# Editing a minibinder against a PhnB-like domain-containing protein

Target, a bacterial PhnB-like domain-containing protein: MRITPHLSFDGKCEEAFLEYQRILGGKIATMLKYGDSPMAKEVAPDSHNRIIHATLQINDFTLAGADTLHGDYKKPQGVFVILNFPEQLVAKKIFDSLSVGGEVYLPFEETFWSAGYAILVDRFGVPWKINCD

Starting minibinder: GVPEEIAERTEEIKALFEKSGIYNKPLMEGMQFTFDMSDEIAAENNLSDEKKASAFKVLVQQLKNIDDNLKEEIAKRQ

Modelled complex:
């Protein structure tokens, strides 16, 4: 059994996954558009470039995602993807890159229980936590 | 300067891109981003050698992942 976070976007899934690949060094194993899928005839032409299914592999873990159809997108609440690092410097630099154009709820700082911790929502609407052991 | 392993792996990945003719912008930019982080960390005067080594270990793993991904793409095109 595996657990895979599935991220929803409002037309930004491809851009987001390419950025995550750039920052995290992962592999995009799937990037399928509605227009290239069996659903092409079921959706309006202006949805054909939206992503019906994407996967990004990072080491032994996978992030999945898709664009919702028009009007269905809701901002994620109460759930975070957490990135864990063994070292503060790489964690800080990855936090800085993910936070560009986003909103920082908690800047990357040491806490009583973490060597470095941050909370942000990136420019694509994805909520992240960064943790350094 | 950056550790020899990071420099060597980066040049190997660049050579694989050139030899294969594969165009994959996120992988190329990811390699460059990883190298730039390594260069910035190497230049940091306020860090112990031990902390730098821990950071470089993470970045070596990122370069390994990029290399593996590129080799996989090369294999698919043959």
């Amino acid at each position: 059994m595996r657990i895979t976070p599935h991220l929803s976007f409002d037309g930004k899934c491809e851009e987001a996954f390419l950025e995550y690949q750039r920052i995290l060094g992962g592999k995009i194993a799937t990037m399928l558009k509605y227009g290239d899928s069996p659903m092409a005839k079921e959706v309006a032409p202006d949805s054909h470039n939206r992503i019906i299914h994407a996967t990004l592999q990072i080491n032994d873990f996978t992030l999945a995602g898709a664009d919702t159809l028009h009007g269905d997108y809701k901002k994620p609440q109460g759930v975070f993807v957490i990135l864990n690092f063994p070292e503060q410097l790489v964690a800080k630099k990855i936090f800085d890159s993910l936070s560009v154009g986003g909103e920082v709820y908690l800047p990357f700082e040491e806490t009583f229980w973490s060597a470095g911790y941050a909370i942000l929502v990136d420019r694509f609407g994805v909520p992240w936590k960064i943790n350094c052991d | 300067g950056v550790p020899e392993e990071i420099a060597e792996r980066t040049e190997e990945i660049k050579a694989l891109f050139e030899k294969s003719g594969i165009y994959n912008k996120p992988l190329m930019e990811g390699m460059q981003f990883t190298f730039d982080m390594s260069d910035e960390i190497a230049a940091e005067n306020n860090l112990s050698d031990e902390k730098k080594a821990s950071a470089f270990k993470v970045l070596v793993q990122q370069l390994k992942n990029i290399d593996d991904n590129l080799k996989e793409e090369i294999a698919k095109r043959q």

All structures here are computed, and every verdict on binding comes from a prediction of the interface rather than a measurement.

## P26->Q/I41->Q

Problem: How does the binder fare with glutamine at two helix 2 positions?

Solution: It ranks worse, so the starting design remains the current lead. P26 rested against target L18 and Q21, and I41 against target L89. The variant cannot be placed reliably, perhaps because flexible, polar glutamine replaces these nonpolar surfaces poorly.

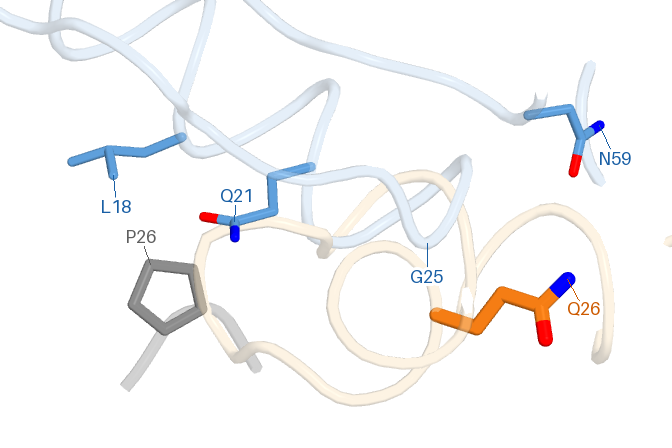
P26->Q laid onto the earlier pose near target L18 and Q21, with the old side chain gray, the new orange and target residues blue. The close-ups each come from a single predicted structure, whose polar contacts are dashed; the text goes by what most predictions agree on, which may be fewer bonds.

## V58->I/Q62->R

Problem: What do isoleucine and arginine do in helix 3?

Solution: Predicted binding is greatly improved, and this variant becomes the current lead. V58 met target P86, while the larger I58 also covers target E87 and V90. Q62 only grazed the surface, but R62 hydrogen-bonds to the backbone of target R22 and I23. Binder A55 shifts from target E87 to L89. Fuller packing and arginine's long reach to backbone carbonyls may both contribute.

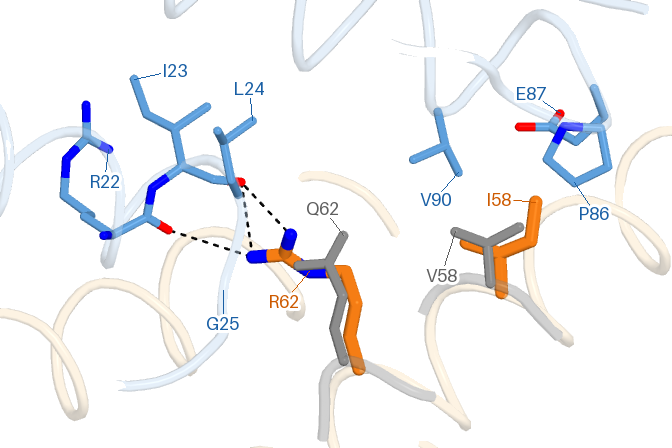
Q62->R/V58->I with target R22, I23, P86, E87 and V90.

## L27->N/E29->D

Problem: Does helix 2 benefit from asparagine and a shorter acid?

Solution: Computed binding goes down, and the pair is dropped. Binder position 27 still brushes target Q21, and position 29 still lies against target R22. Farther away, binder L59 loses target V90. The local contacts explain little, though both new residues favor helices less than the old ones.

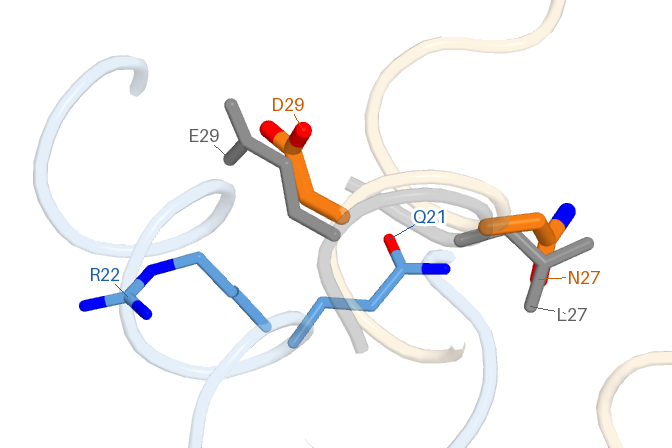
E29->D/L27->N beside target Q21 and R22.

## G30->Y/I58->N

Problem: What follows from tyrosine in helix 2 and asparagine in helix 3?

Solution: The variant ranks far worse and is set aside, with no dependable pose. G30 lay just within reach of target R22, where a ring may not fit. Asparagine is also a likely poor substitute for I58 against target P86, E87 and V90.

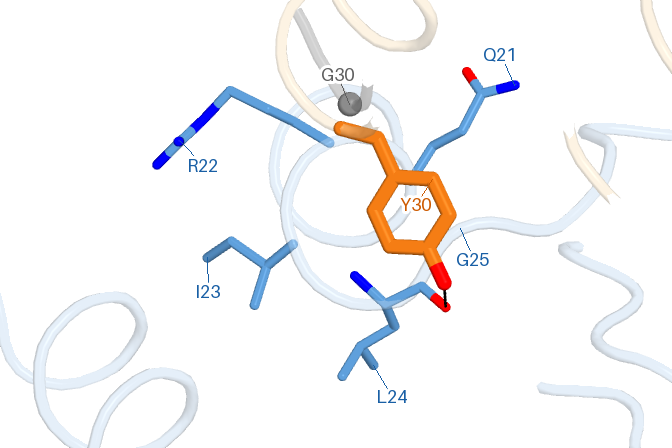
G30->Y near target Q21, R22 and I23.

## I41->Y/A55->K

Problem: How do larger side chains fare at these helix 2 and helix 3 sites?

Solution: They are predicted to destabilize the complex severely, and neither is kept. I41 and A55 both pressed on target L89. The new pose is uncertain, but a bulky ring and a charged chain could crowd that leucine.

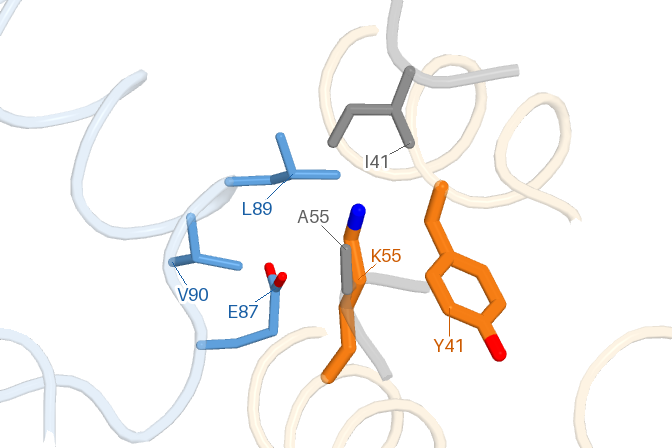
A55->K/I41->Y around target E87, L89 and V90.

## I41->T/A55->G

Problem: What about smaller residues at the same sites?

Solution: This pair is also computed to be very unfavorable, leaving the current lead in place. No reliable pose emerges. Threonine and glycine offer target L89 less nonpolar surface, and glycine can loosen a helix. With the previous variant, this suggests a need for a close hydrophobic fit.

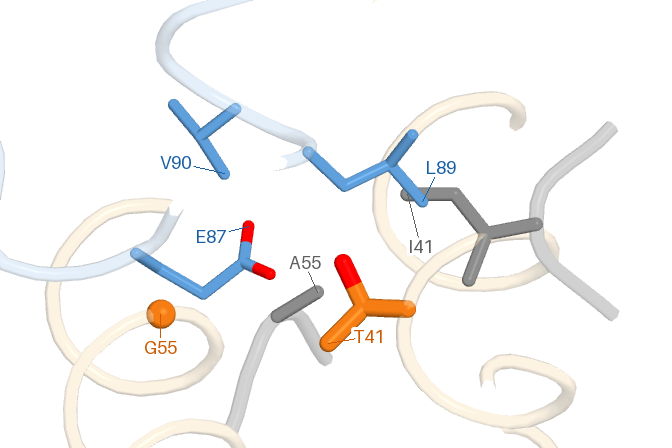
A55->G/I41->T around target E87, L89 and V90.

## I41->V/L47->F

Problem: What if helix 2 and the following loop change shape but stay hydrophobic?

Solution: Predicted binding is sharply reduced, so both edits are discarded. Both positions still touch target L89, and binder F33, M37 and E44 gain contacts with target K93, V90 and L89, respectively. However, binder A55 loses target L89, and binder I58 and L59 lose target V90. The reshaped cluster seems to favor helix 2 at the expense of helix 3.

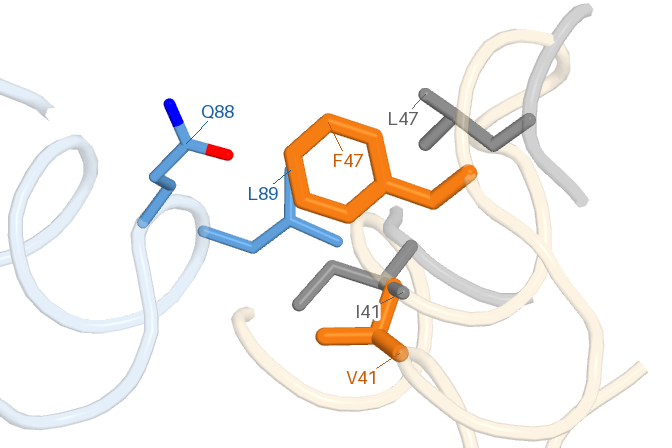
L47->F/I41->V next to target Q88 and L89.

## K51->R/S54->N

Problem: How do these conservative polar edits in helix 3 compare?

Solution: The variant ranks worse and is not carried forward. R51 keeps lysine's hydrogen bond to target Q88 and adds a salt bridge to target E87, which binder A55 now also touches. Position 54 still only skims that glutamate. These contacts do not explain the decline, and an added salt bridge evidently guarantees no gain.

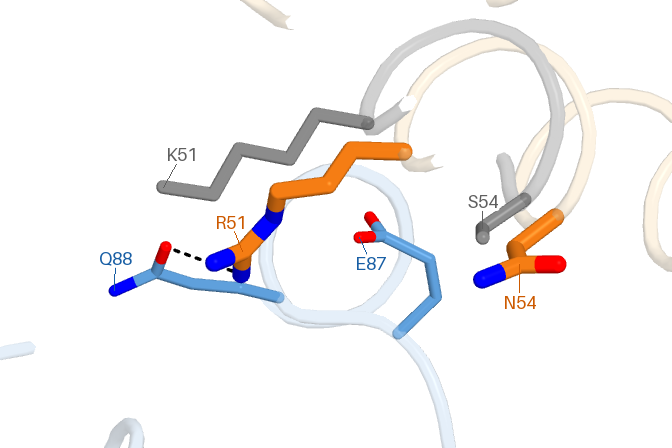
K51->R/S54->N with target E87 and Q88.

## Y23->E/P26->S

Problem: What happens with glutamate in a loop and serine early in helix 2?

Solution: Computed binding goes up, making this the current lead. S26 retains proline's packing against target L18 and Q21, and adds a hydrogen bond to that glutamine. A small hydroxyl side chain plausibly suits this spot. Binder position 23 has no lasting target contact before or after, though an indirect contribution remains possible.

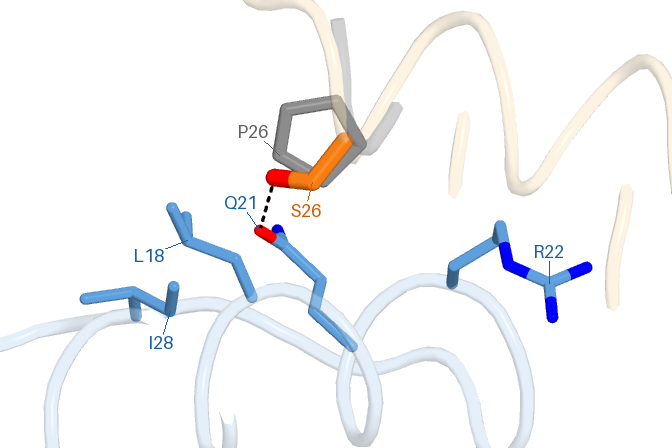
P26->S with target L18, Q21 and R22.

## K51->I/N69->D

Problem: How does helix 3 respond to isoleucine and aspartate?

Solution: The pair is computed to be strongly unfavorable and is rejected. I51 packs against target L89, which K51 hardly touches in the current lead. But N69 hydrogen-bonded to the backbone of target G26, whereas D69 only grazes target G26 and K27. Aspartate lacks the amide's hydrogen-bond donor, a loss that may outweigh the added packing.

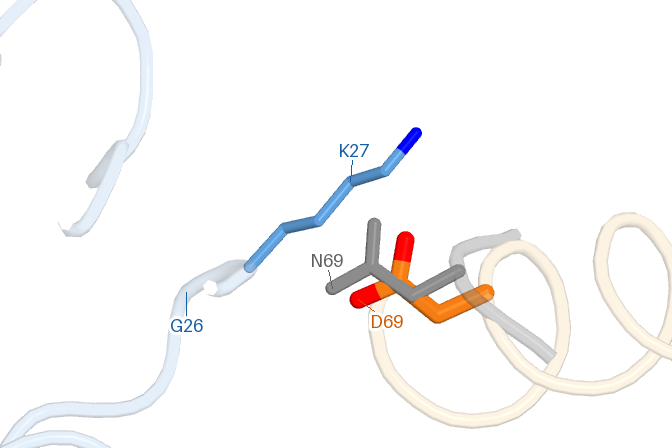
N69->D beside target G26 and K27.

## E29->I/F33->P

Problem: What do isoleucine and proline do within helix 2?

Solution: The variant ranks far worse, and the current lead stands. E29 lay against target R22, and F33 against target I23 and S97. No trustworthy pose remains. Proline removes the aromatic surface and probably distorts the helix, while isoleucine removes an acid beside the target's arginine.

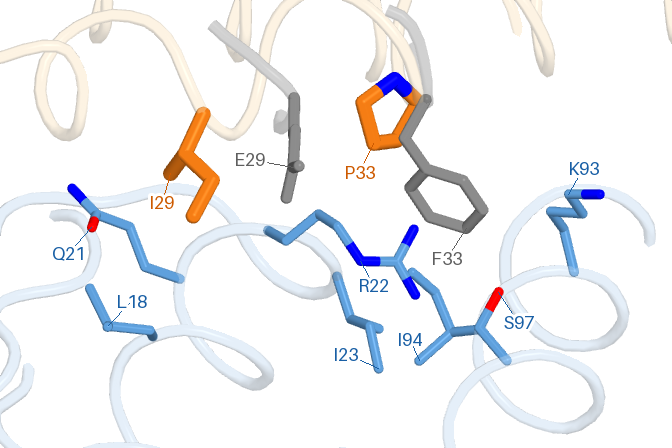
F33->P/E29->I near target R22, I23 and S97.

## E4->P/E29->D

Problem: How does aspartate in helix 2 fare alongside proline in helix 1?

Solution: Predicted binding is improved, and both edits enter the current lead. D29 rests on target R22 as E29 did, and binder position 4 makes no consistent target contact either way, so the contacts leave the gain unexplained. E29->D ranked worse when paired with L27->N, suggesting that the companion edit or the background matters.

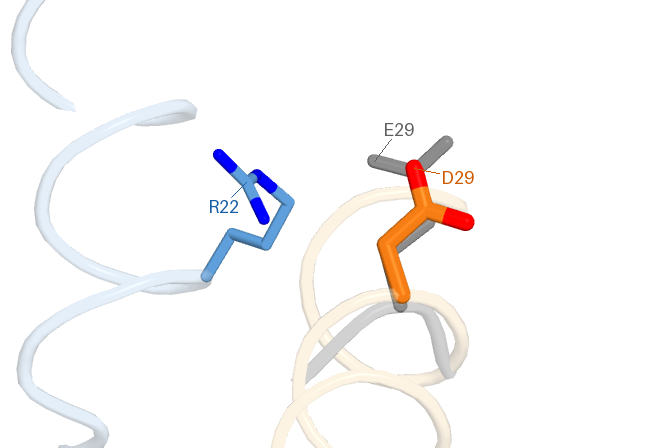
E29->D against target R22.

## K51->V/N69->Q

Problem: What results from valine and a longer amide in helix 3?

Solution: Computed binding falls, so neither edit stays. K51 packs on target L89 in the current lead, but the shorter V51 scarcely reaches it. Q69 preserves the hydrogen bond to the target G26 backbone and adds contact with target K27, while binder S26 loses its packing on target Q21. Keeping the donor may be why this setback is milder than with K51->I/N69->D.

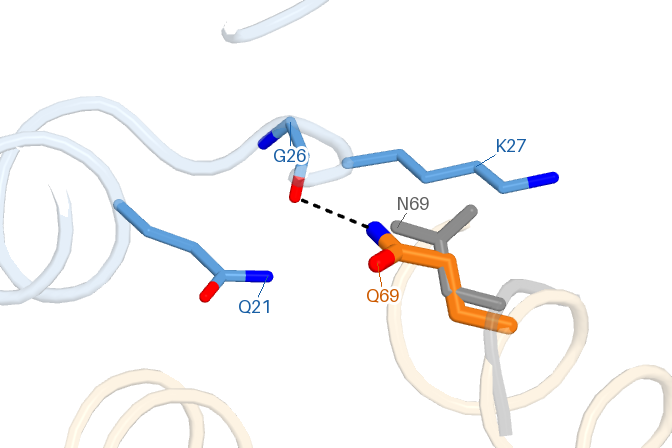
N69->Q with target Q21, G26 and K27.

## S26->D/R62->Q

Problem: What if helix 2 gains an acid while helix 3 regains its glutamine?

Solution: These edits are predicted to destabilize the complex greatly and are dropped. The pose becomes uncertain. S26 hydrogen-bonded to target Q21, and R62 to the backbone of target R22, I23 and L24, so losing either anchor could be responsible.

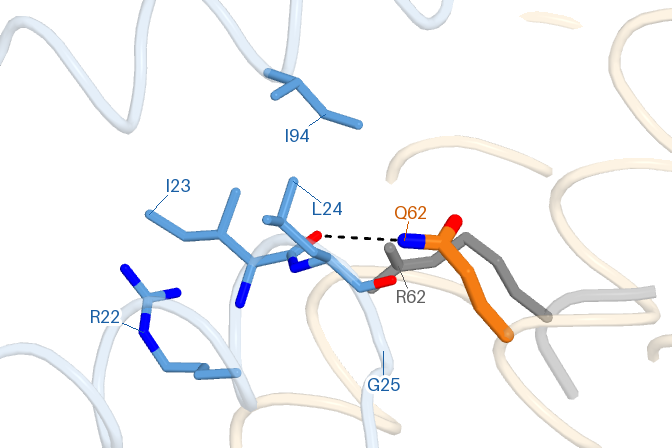
R62->Q near target R22, I23 and L24.

## S26->E/E40->W

Problem: How do glutamate and tryptophan fare in helix 2?

Solution: The variant ranks far worse and is not retained. It has no convincing placement on the target. Tryptophan cannot reproduce the salt bridge from E40 to target K93, and glutamate may fit poorly where serine sat against target L18 and Q21.

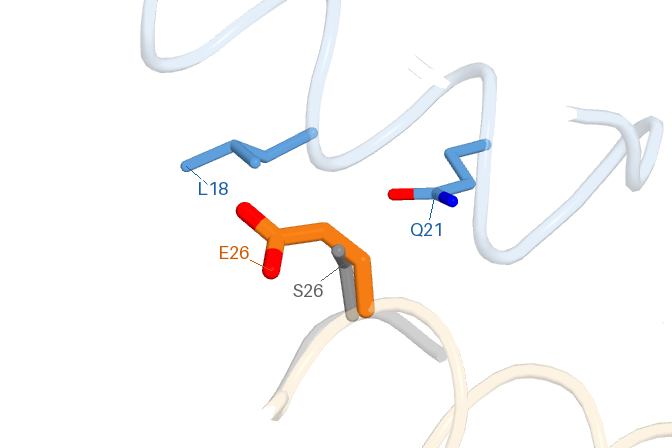
S26->E laid onto the earlier pose beside target L18 and Q21.

## D29->E/R62->Q

Problem: What happens when these helix 2 and helix 3 positions revert to their starting residues?

Solution: Predicted binding is much reduced, and the current lead holds. Position 29 still contacts target R22, but Q62 merely leans on target L24, without arginine's backbone hydrogen bonds. New contacts do not compensate: binder S26 bonds to the target L18 backbone, and binder A55 and N69 touch target E87 and K27, respectively. Losing R62 is the likelier cause, though it is not tested alone.

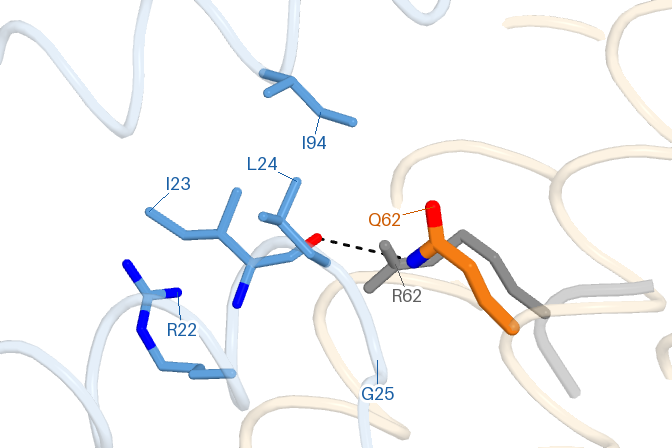
R62->Q with target R22, I23 and L24.

## I41->E/K51->R

Problem: What do glutamate in helix 2 and arginine in helix 3 bring?

Solution: Computed binding drops steeply, and the pair is discarded. I41 and K51 both packed against target L89, and the variant finds no reliable pose. Burying a carboxylate beside leucine is probably costly, in keeping with the poor showing of other variants that replace I41.

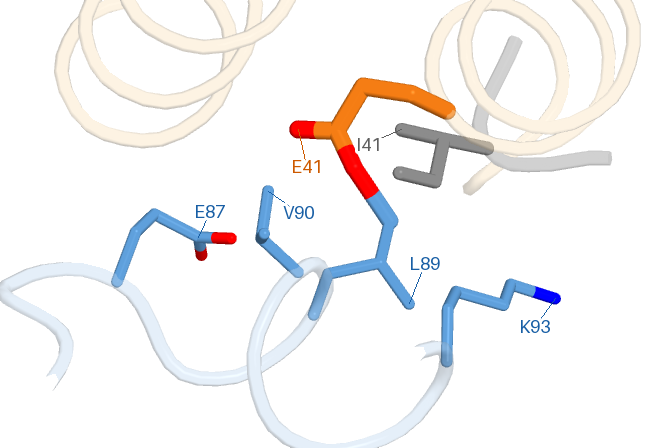
I41->E near target L89, V90 and K93.

## S26->E/E40->N

Problem: How does this glutamate fare with asparagine farther along helix 2?

Solution: The combination is computed to be highly unfavorable and is left behind. E26 still touches target L18 and Q21 but lacks serine's hydrogen bond. Short, neutral N40 hardly reaches target K93, and the salt bridge disappears. These polar losses likely outweigh binder N69's new contact with target K27.

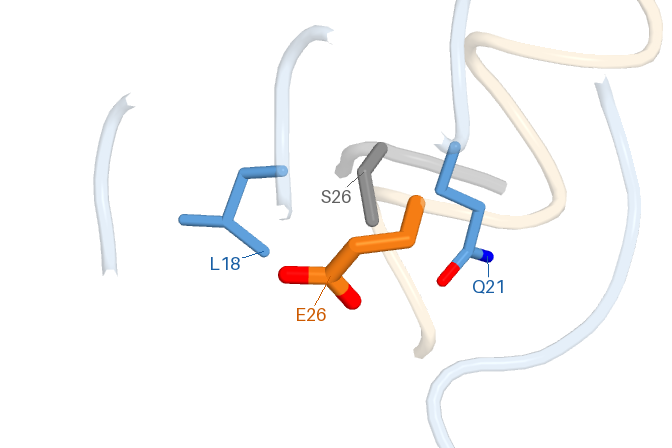
S26->E against target L18 and Q21.

## S26->D/A75->E

Problem: What comes of aspartate in helix 2 and glutamate late in helix 3?

Solution: The variant ranks far worse and does not replace the current lead. D26 keeps target L18 but loses both packing and hydrogen bonding with target Q21. Binder N69 also loses its bond to the target G26 backbone. Position 75 stays off the interface, which points to D26 without proving it responsible.

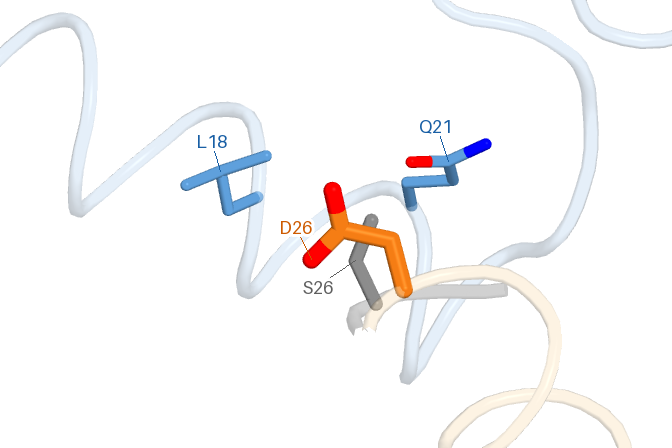
S26->D beside target L18 and Q21.

## The resulting design

The best design carries E4->P/Y23->E/P26->S/E29->D/V58->I/Q62->R. It ranks far better than the start, and its interface is predicted with confidence.

Its sequence: GVPPEIAERTEEIKALFEKSGIENKSLMDGMQFTFDMSDEIAAENNLSDEKKASAFKILVQRLKNIDDNLKEEIAKRQ

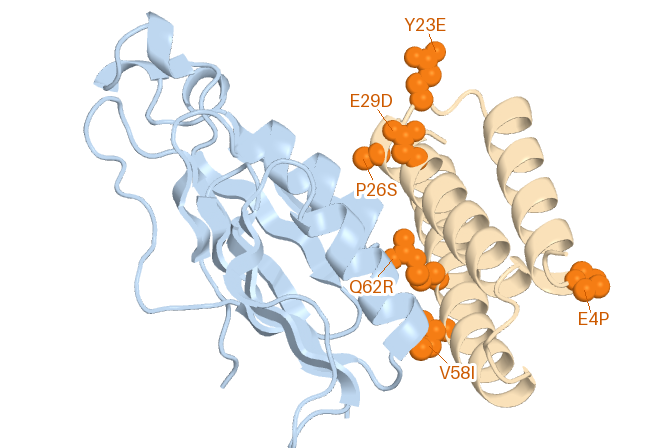
The final complex, with the target pale blue, the binder pale orange and side chains that differ from the start as orange spheres.

## What this target wants from a binder

The predictions favor a close hydrophobic fit around target L89 and V90. Binder I41, L47, A55 and the aliphatic stem of K51 surround the leucine, while I58 and L59 cover the valine. Binder F33 adds a ring against target I23 and S97, and M37 lies against target K93.

Around this packing, they favor well-placed hydrogen-bond donors: a long arginine at binder position 62 for the backbone of target R22 to L24, a small serine at 26 for target Q21, and asparagine at 69 for the target G26 backbone. Binder acids D29, E40 and E72 face target R22, K93 and K27, respectively. Binder K76 also lies near target K27, a possible repulsion that remains untested.

Because edits come in pairs, single-position preferences are inferences. The predictions argue against resizing or adding polarity at binder positions 41 and 55, acids at 26 or 69, bulk at 30, proline at 33, and giving up E40, I58 or R62.